Redesigning a minibinder against a Sphingobacterium KTSC domain-containing protein

Target sequence: MKTLTFYDIAYEVDERYNDYAVFKLPSSNVDFCGHLPDEDKDTQNFFVQFKNGGTYLYRDIPNETVIEASKAESIGKFIRAEISGKYPSVKLEHKILTEVSVQNGN

Starting binder, 81 residues: MSKLERVEYLIKQIAKILEGDGENVEEVLDEIAEVSPELAEYVEEVKEAYSNKKSSEKAYKDALMTLHILLNIAFQQVKRQ

This is the structural model for those sequences.
Amino acid sequence: MKTLTFYDIAYEVDERYNDYAVFKLPSSNVDFCGHLPDEDKDTQNFFVQFKNGGTYLYRDIPNETVIEASKAESIGKFIRAEISGKYPSVKLEHKILTEVSVQNGN
Amino acid sequence: MSKLERVEYLIKQIAKILEGDGENVEEVLDEIAEVSPELAEYVEEVKEAYSNKKSSEKAYKDALMTLHILLNIAFQQVKRQ
């Protein structure tokens, strides 16, 4: 089981995504992004996990597009404008990162 | 420490720097350039942005994010060889 920490909060990563590099941007609607280079390294798989929405996995994303997404003022708007509908995608039926719950002793 | 372990450590250090918790920024940048010479120009971009004052805070964060993504790409290349 892989665990990542962001802003002192621990998250468990779904084991199917252990090789993804995960980053977290300040955002009102995006929780996490992740990327994994293809074997030829010109493109990557890219996921976005929304705070109050689904989790989406995109394929064949150019490396430069992933870099631009990481710098976007609004990553949600960037995805709709530059990624959605342009690259193969699937909506996942699961979250990729889940906060590790400390039992609420109360 | 193996090259893979060094790169993984450096990825984690950039992530901390991006969150405002990082220490020894110049040492981290120097180590990245040493372990991944192909990223040297991106390291220099971060150093330049880091030395600038407040008016460059976005440029600094953007340069750090770019380097973080590129170092993760390099990590996967090492891992697959």

In the starting model, binder helix 4 lay across a target helix bearing Val66, Ile67 and Ser70 and strands bearing Phe23, His35 and Pro37. Its end reached the target loop at Asp38 and Lys41, while binder helix 1 met target Tyr7. All structures and binding verdicts here came from computation, not experiment. Below, residues belong to the binder unless assigned to the target.

1. The first mutant combined p.Lys61Ile, p.Asn72Ala and p.Gln77Arg. Lys61 had no stable partner, Asn72 touched target Ala21, and Gln77 touched target Lys41. Predicted binding was essentially unchanged, so the starting design remained the current lead. Ala72 only grazed the target, and Ile61 and Arg77 made no lasting contact. Glu19 also lost its hydrogen bond to target Tyr7, so the contacts did not explain the tie.

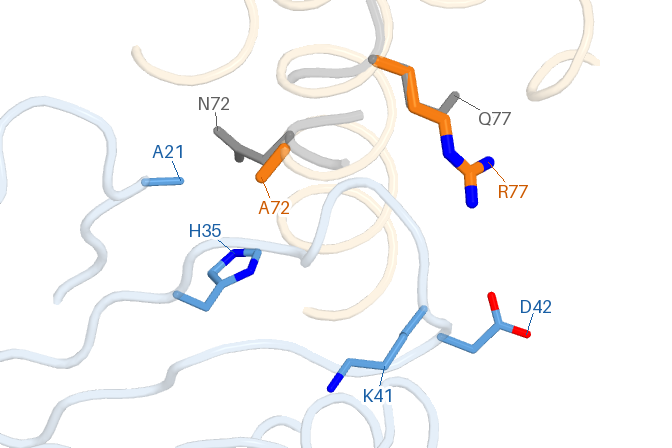
The p.Asn72Ala and p.Gln77Arg changes near target Ala21, His35, Lys41 and Asp42, with old side chains gray, new ones orange and target residues blue. Only one of the repeated predictions is pictured each time, with dashes for its possible hydrogen bonds; the text goes by what most predictions agree on, which may be fewer bonds.

2. In helix 1, p.Glu19Arg replaced a glutamate that rested against target Tyr7 and hydrogen-bonded to its backbone. The mutant ranked worse. It could not be placed reliably, perhaps because arginine cannot accept a hydrogen bond as glutamate does.

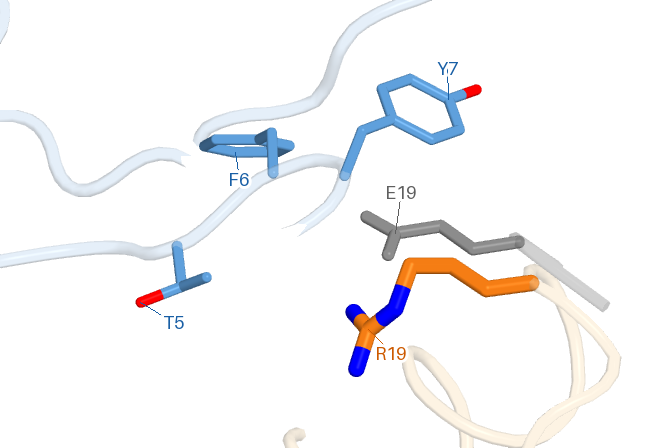
The p.Glu19Arg change beside target Thr5, Phe6 and Tyr7.

3. Next came p.Ile69Tyr, p.Leu70Tyr and p.Gln76Val. Ile69 sat against target His35, Val66 and Ile67, Leu70 against target Ile67, and Gln76 bonded to the backbone of target Asp19. The calculation disfavored the combination. No dependable pose emerged, possibly because two aromatic rings crowded the target helix.

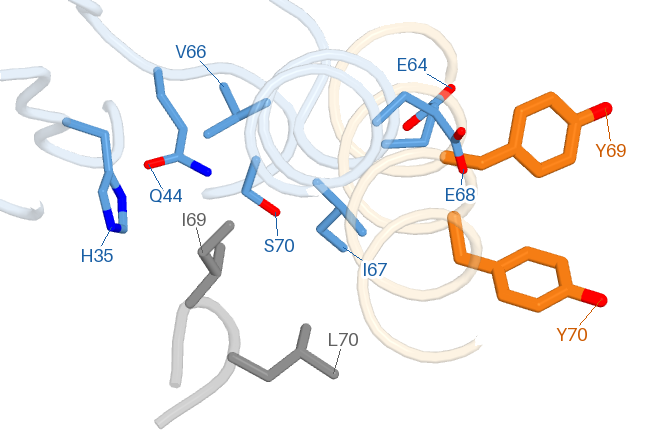
The p.Ile69Tyr and p.Leu70Tyr changes, overlaid on the earlier pose near target His35, Val66 and Ile67.

4. The change p.His68Asn altered a helix 4 residue with no persistent target contact. It underperformed in silico. The binder's placement became uncertain, for reasons the contacts did not reveal.

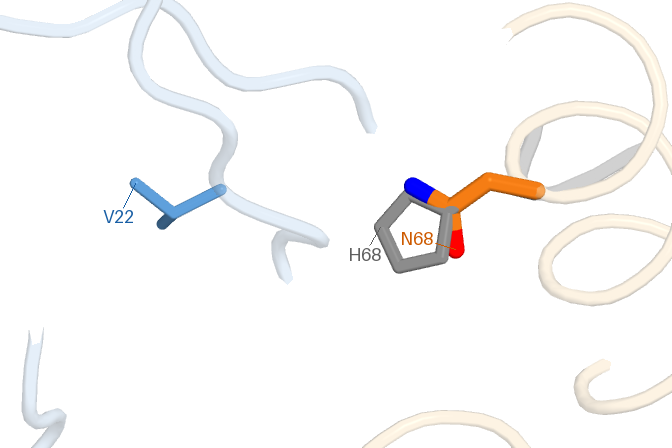
The p.His68Asn change near target Val22.

5. This mutant joined p.Val46Ala in helix 3 to p.Gln77Arg and p.Val78Leu in helix 4. Only Gln77 had a steady partner, target Lys41. Predicted binding improved greatly, and the mutant became the current lead. Arg77 merely brushed target Lys41 and Asn63, while Ala46 and Leu78 stayed off the interface. Better helix stability or internal packing may have contributed, but no single change could be credited.

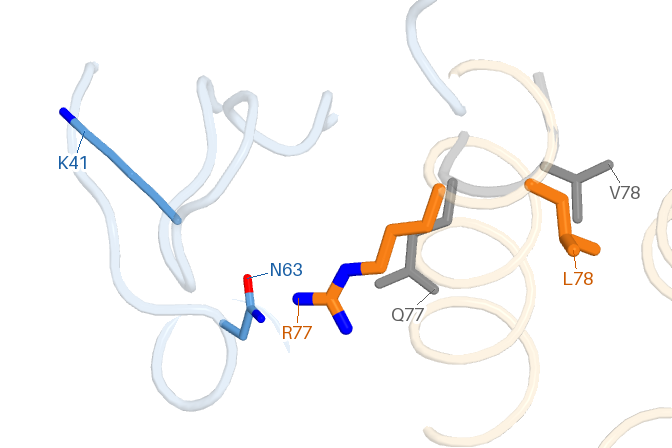
The p.Gln77Arg and p.Val78Leu changes with target Lys41 and Asn63.

6. The changes p.Ile69Asp and p.Arg80Val came together. Ile69 still met target His35, Val66 and Ile67, while Arg80 bonded to the backbone of target Pro37 and touched target Glu39. The mutant ranked far worse, with no trustworthy pose. Placing a charge on a hydrophobic patch and removing the arginine's hydrogen bond were both plausible costs.

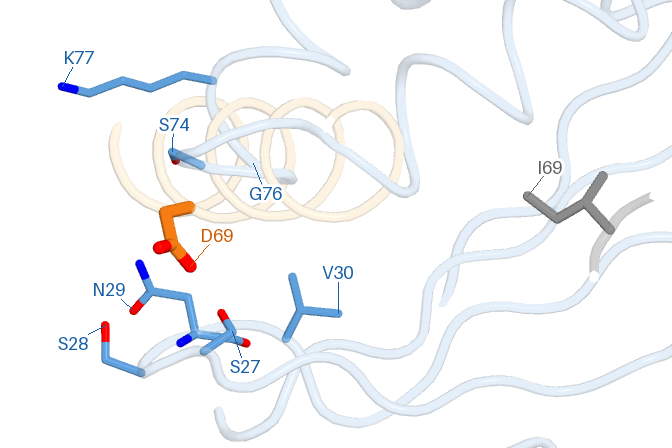
The p.Ile69Asp change, overlaid on the earlier pose, with target Ser28, Asn29 and Val30.

7. Another mutant carried p.Ile69His, p.Gln76Thr and p.Arg77Asp. Ile69 occupied the same patch, Gln76 contacted target Asp19, Leu36 and Pro37, and Arg77 skimmed target Lys41 and Asn63. The set was strongly disfavored by the calculation. Its placement was unreliable, and poorer hydrophobic packing at 69 was only one possible cause.

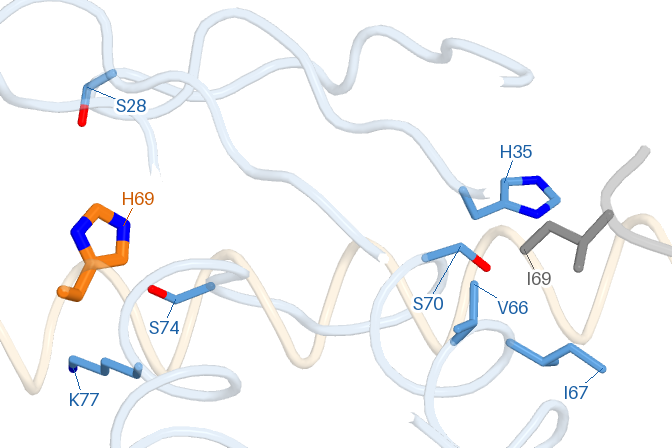
The p.Ile69His change, overlaid on the earlier pose near target His35, Val66 and Ile67.

8. In helix 1, p.Leu18Met replaced a leucine with no regular target partner. Predicted binding was sharply reduced. Methionine found no partner either, and neighboring Glu19 lost its contacts with target Phe6 and Tyr7, including the backbone hydrogen bond. Leucine's branched shape probably helped position this helix.

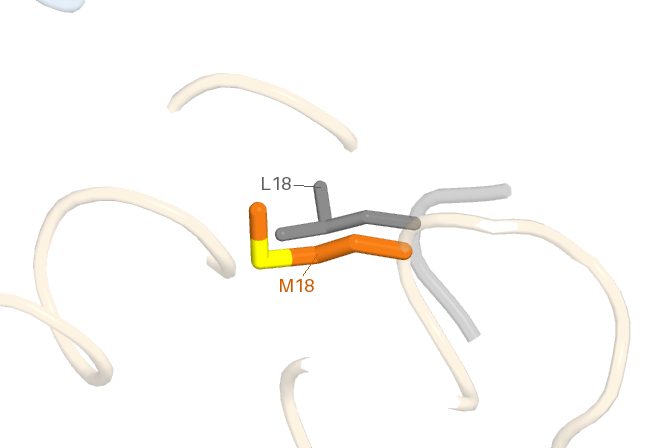
The p.Leu18Met change, with no target residue close enough to draw.

9. The change p.Glu19Arg returned on the current lead, where Glu19 touched target Phe6 and Tyr7 and bonded to the latter's backbone. It ranked far worse. Arg19 retained only target Phe6, and distant Gln76 and Lys79 lost their bonds to target Asp19. This suggested that the helix 1 contact helped seat helix 4 too.

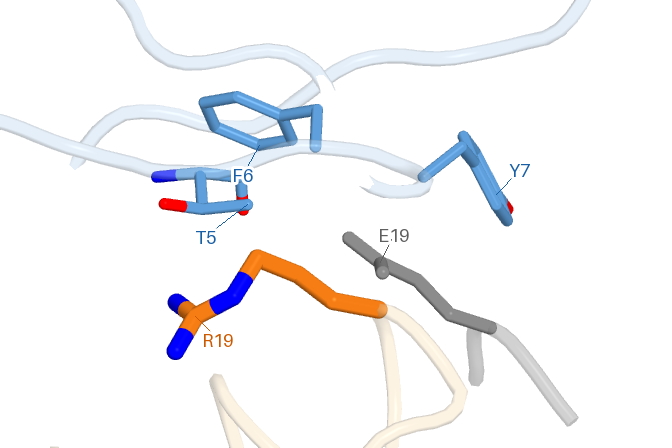
The p.Glu19Arg change with target Thr5, Phe6 and Tyr7.

10. With p.Asp62Glu, an acidic side chain lying against target Lys71 grew by one carbon. The mutant underperformed badly in silico. Glu62 kept that contact and Arg80 gained a backbone hydrogen bond to target Glu39, but Lys58 and Gln76 lost theirs to target Lys71 and Asp19, respectively. The longer acid may have nudged helix 4 out of position.

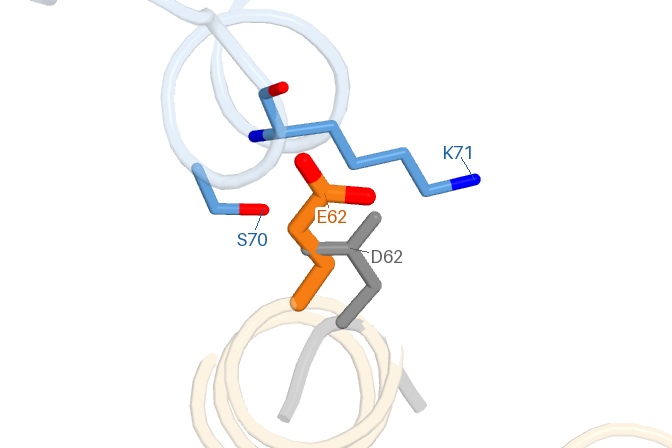
The p.Asp62Glu change beside target Ser70 and Lys71.

11. The change p.His68Asn was also repeated, with His68 now lightly touching target Val22. Predicted binding improved, making this the current lead. Asn68 had no steady contact, but Ile69 gained packing against target Phe23. A smaller neighbor may have let it settle closer, although mutant 4 showed that any benefit depended on the surrounding sequence.

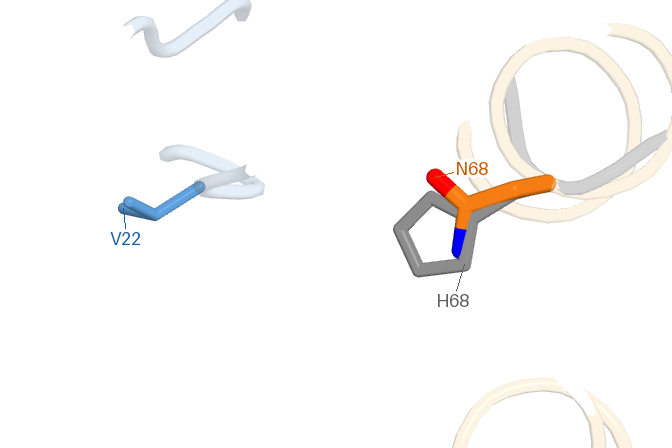
The p.His68Asn change beside target Val22.

12. In p.Ile69Val, one carbon was removed from a side chain touching target Phe23, His35, Val66, Ile67 and Ser70. The mutant ranked worse. Valine no longer reached target Phe23 or Ser70, suggesting that the patch needed isoleucine's reach as well as its hydrophobicity.

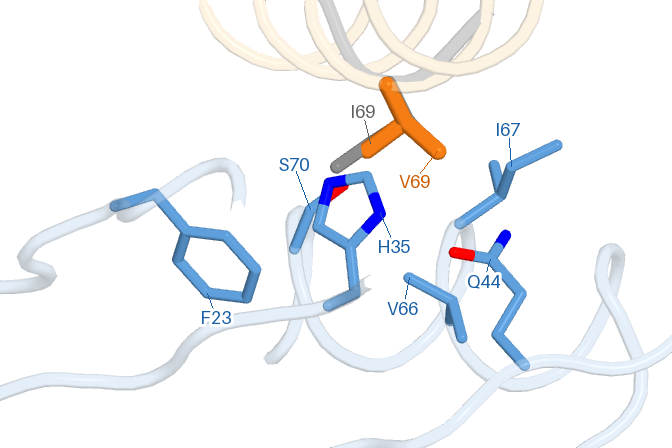
The p.Ile69Val change among target Phe23, His35, Val66, Ile67 and Ser70.

13. This mutant paired p.Glu19Lys with p.Arg80Pro. Glu19 engaged target Phe6 and Tyr7, and Arg80 engaged target Pro37 and Glu39. The calculation strongly disfavored the pair. Lys19 only grazed target Thr5, Pro80 held no contact, and Gln76 lost its bond to target Asp19. Either the charge reversal or the helix-breaking proline could have been responsible.

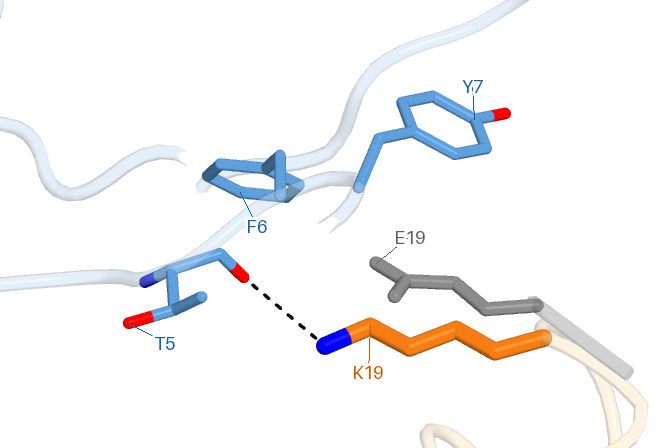
The p.Glu19Lys change near target Thr5, Phe6 and Tyr7.

14. Helix 4 received p.Thr66Met, p.Gln76His and p.Lys79Leu. Thr66 touched target Ile67, while Gln76 and Lys79 held target Asp19 through a backbone hydrogen bond and a salt bridge. Predicted binding was greatly reduced. No pose was convincing; leucine could not preserve the salt bridge, but its share of the loss was unknown.

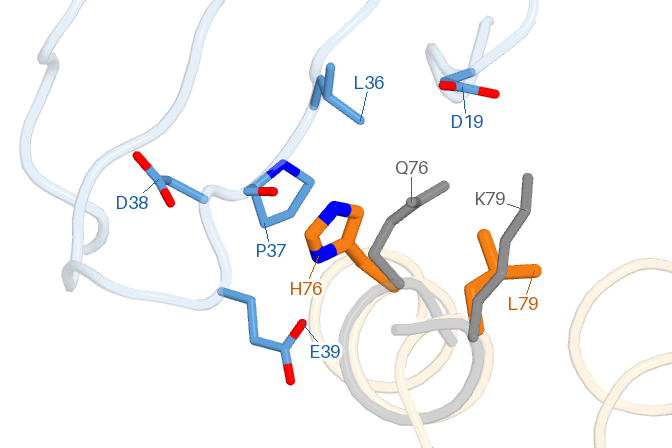
The p.Gln76His and p.Lys79Leu changes near target Asp19, Leu36 and Pro37.

15. The change p.Glu19Gln turned the acid beside target Phe6 and Tyr7 into an amide. The mutant outperformed the current lead in silico and replaced it. Gln19 preserved the packing and the backbone hydrogen bond. Unlike arginine or lysine, it kept glutamate's shape and an acceptor oxygen, and being neutral it was probably easier to withdraw from water.

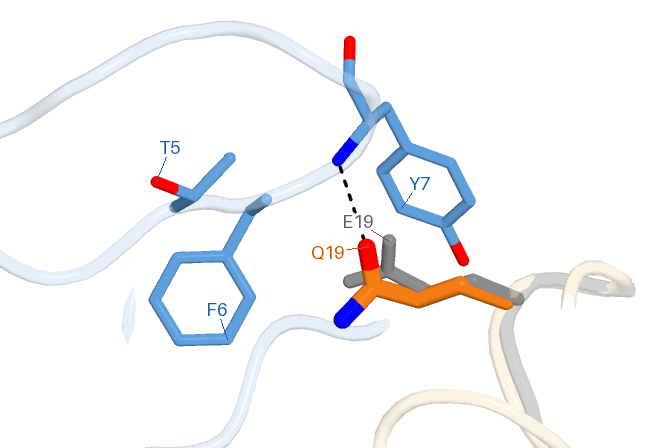
The p.Glu19Gln change beside target Thr5, Phe6 and Tyr7.

16. Together, p.Asp62Gln and p.Asn72Ala replaced residues touching target Lys71 and Ala21, respectively. The calculation favored this mutant, which became the current lead. The binder shifted: Gln62 met target Leu25 and bonded to the backbones of target Ser70 and Ala72, while binder Ala72 rested on target Pro37. Leu18 reached target Phe23, Gln19 moved its backbone hydrogen bond from target Tyr7 to Thr5, and Asp21 no longer lay near the like-charged target Asp8. Glutamine can donate hydrogen bonds to backbone carbonyls, which might explain the contrast with glutamate at 62, though neither change was tested alone.

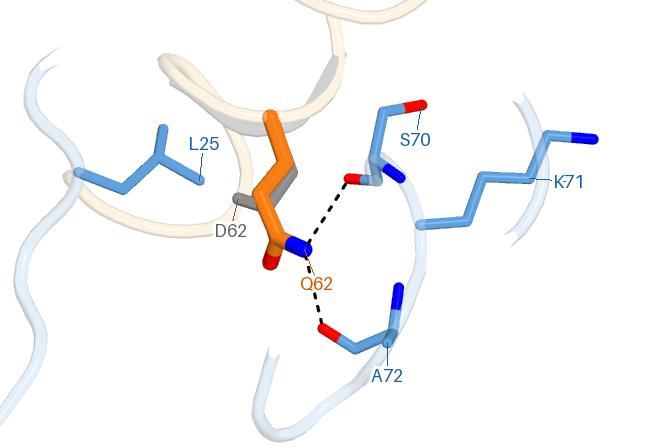
The p.Asp62Gln change near target Leu25, Ser70, Lys71 and Ala72, with the old binder overlaid on the new pose.

17. The next mutant carried p.Glu57Gln, p.Ile73Leu and p.Arg80Phe. Glu57 hydrogen-bonded to target Tyr7, and Ile73 touched target Asn63 and Ile67. Arg80 bonded to the backbones of target Asp38, Glu39 and Lys41 and formed a salt bridge with target Asp42. The mutant ranked far worse and had no reliable pose. Phenylalanine's inability to make those polar bonds was a likely contributor.

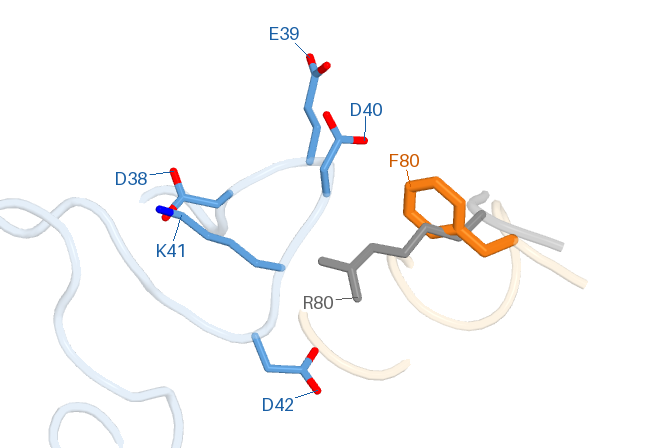
The p.Arg80Phe change, overlaid on the earlier pose beside target Asp38 through Asp42.

18. The change p.Arg77His replaced an arginine salt-bridged to target Asp42. Predicted binding stayed about the same, and the current lead was kept. His77 hydrogen-bonded to that aspartate, apparently an adequate substitute.

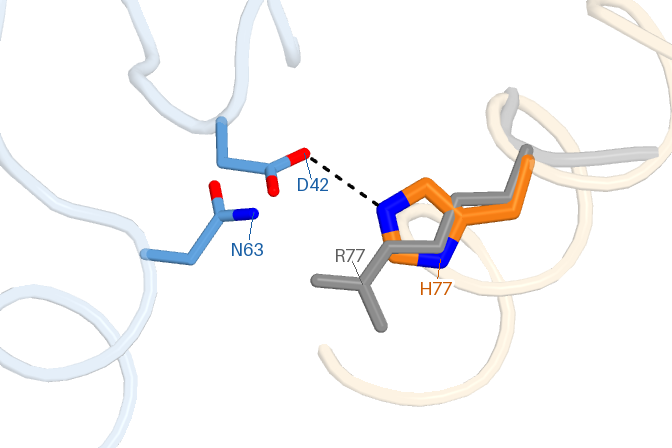
The p.Arg77His change near target Asp42 and Asn63.

19. This mutant combined p.Thr66Asn, p.Ile69Ser and p.Ile73Asn. Thr66 hydrogen-bonded to target Ser70, Ile69 met target His35 and Val66, and Ile73 met target Asn63 and Ile67. It underperformed by a wide margin in silico. The binder could not be positioned with confidence, probably because its hydrophobic face had become too polar.

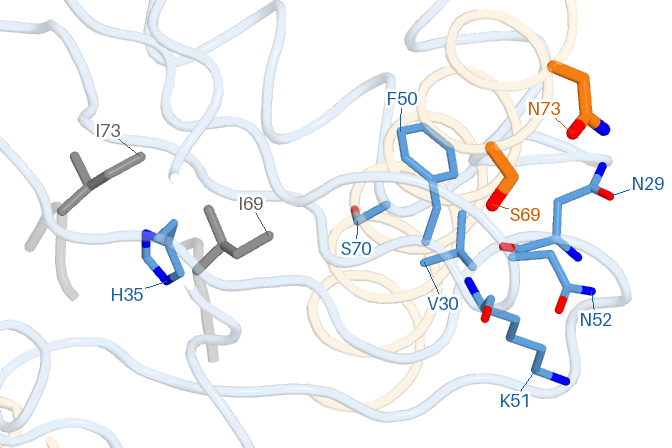
The p.Ile73Asn and p.Ile69Ser changes, overlaid on the earlier pose, with target Val30, His35, Phe50 and Ser70.

The best design was mutant 16, which ranked far better than the start and had a confidently predicted interface. It carried p.Glu19Gln, p.Val46Ala, p.Asp62Gln, p.His68Asn, p.Asn72Ala, p.Gln77Arg and p.Val78Leu.

Final binder: MSKLERVEYLIKQIAKILQGDGENVEEVLDEIAEVSPELAEYVEEAKEAYSNKKSSEKAYKQALMTLNILLAIAFQRLKRQ

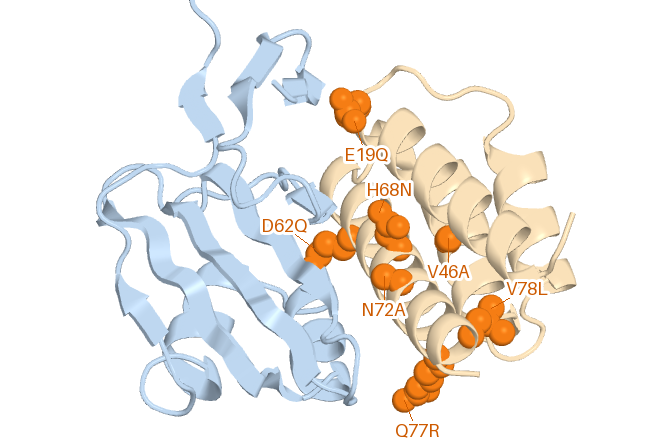
The whole final complex, with the target pale blue, the binder pale orange and side chains differing from the start as orange spheres.

For this target, the predictions favored a hydrophobic stripe on helix 4, with Met65, Ile69, Leu70 and Ile73 covering target Phe23, Leu25, His35, Val66 and Ile67. Isoleucine was preferred to valine at 69, and every combination placing a polar, charged or aromatic residue there ranked worse.

Around that stripe, the predictions favored side chains that hydrogen-bonded to the target backbone: glutamine at 19, glutamine at 62 (tested alongside alanine at 72), and arginine at 80 against the acidic loop. Arginine and histidine served about equally at 77, while asparagine at 68 helped in only one of two backgrounds. The calculations argued against positive charge at 19, methionine in place of Leu18, glutamate at 62, and combinations that removed Gln76 or Arg80.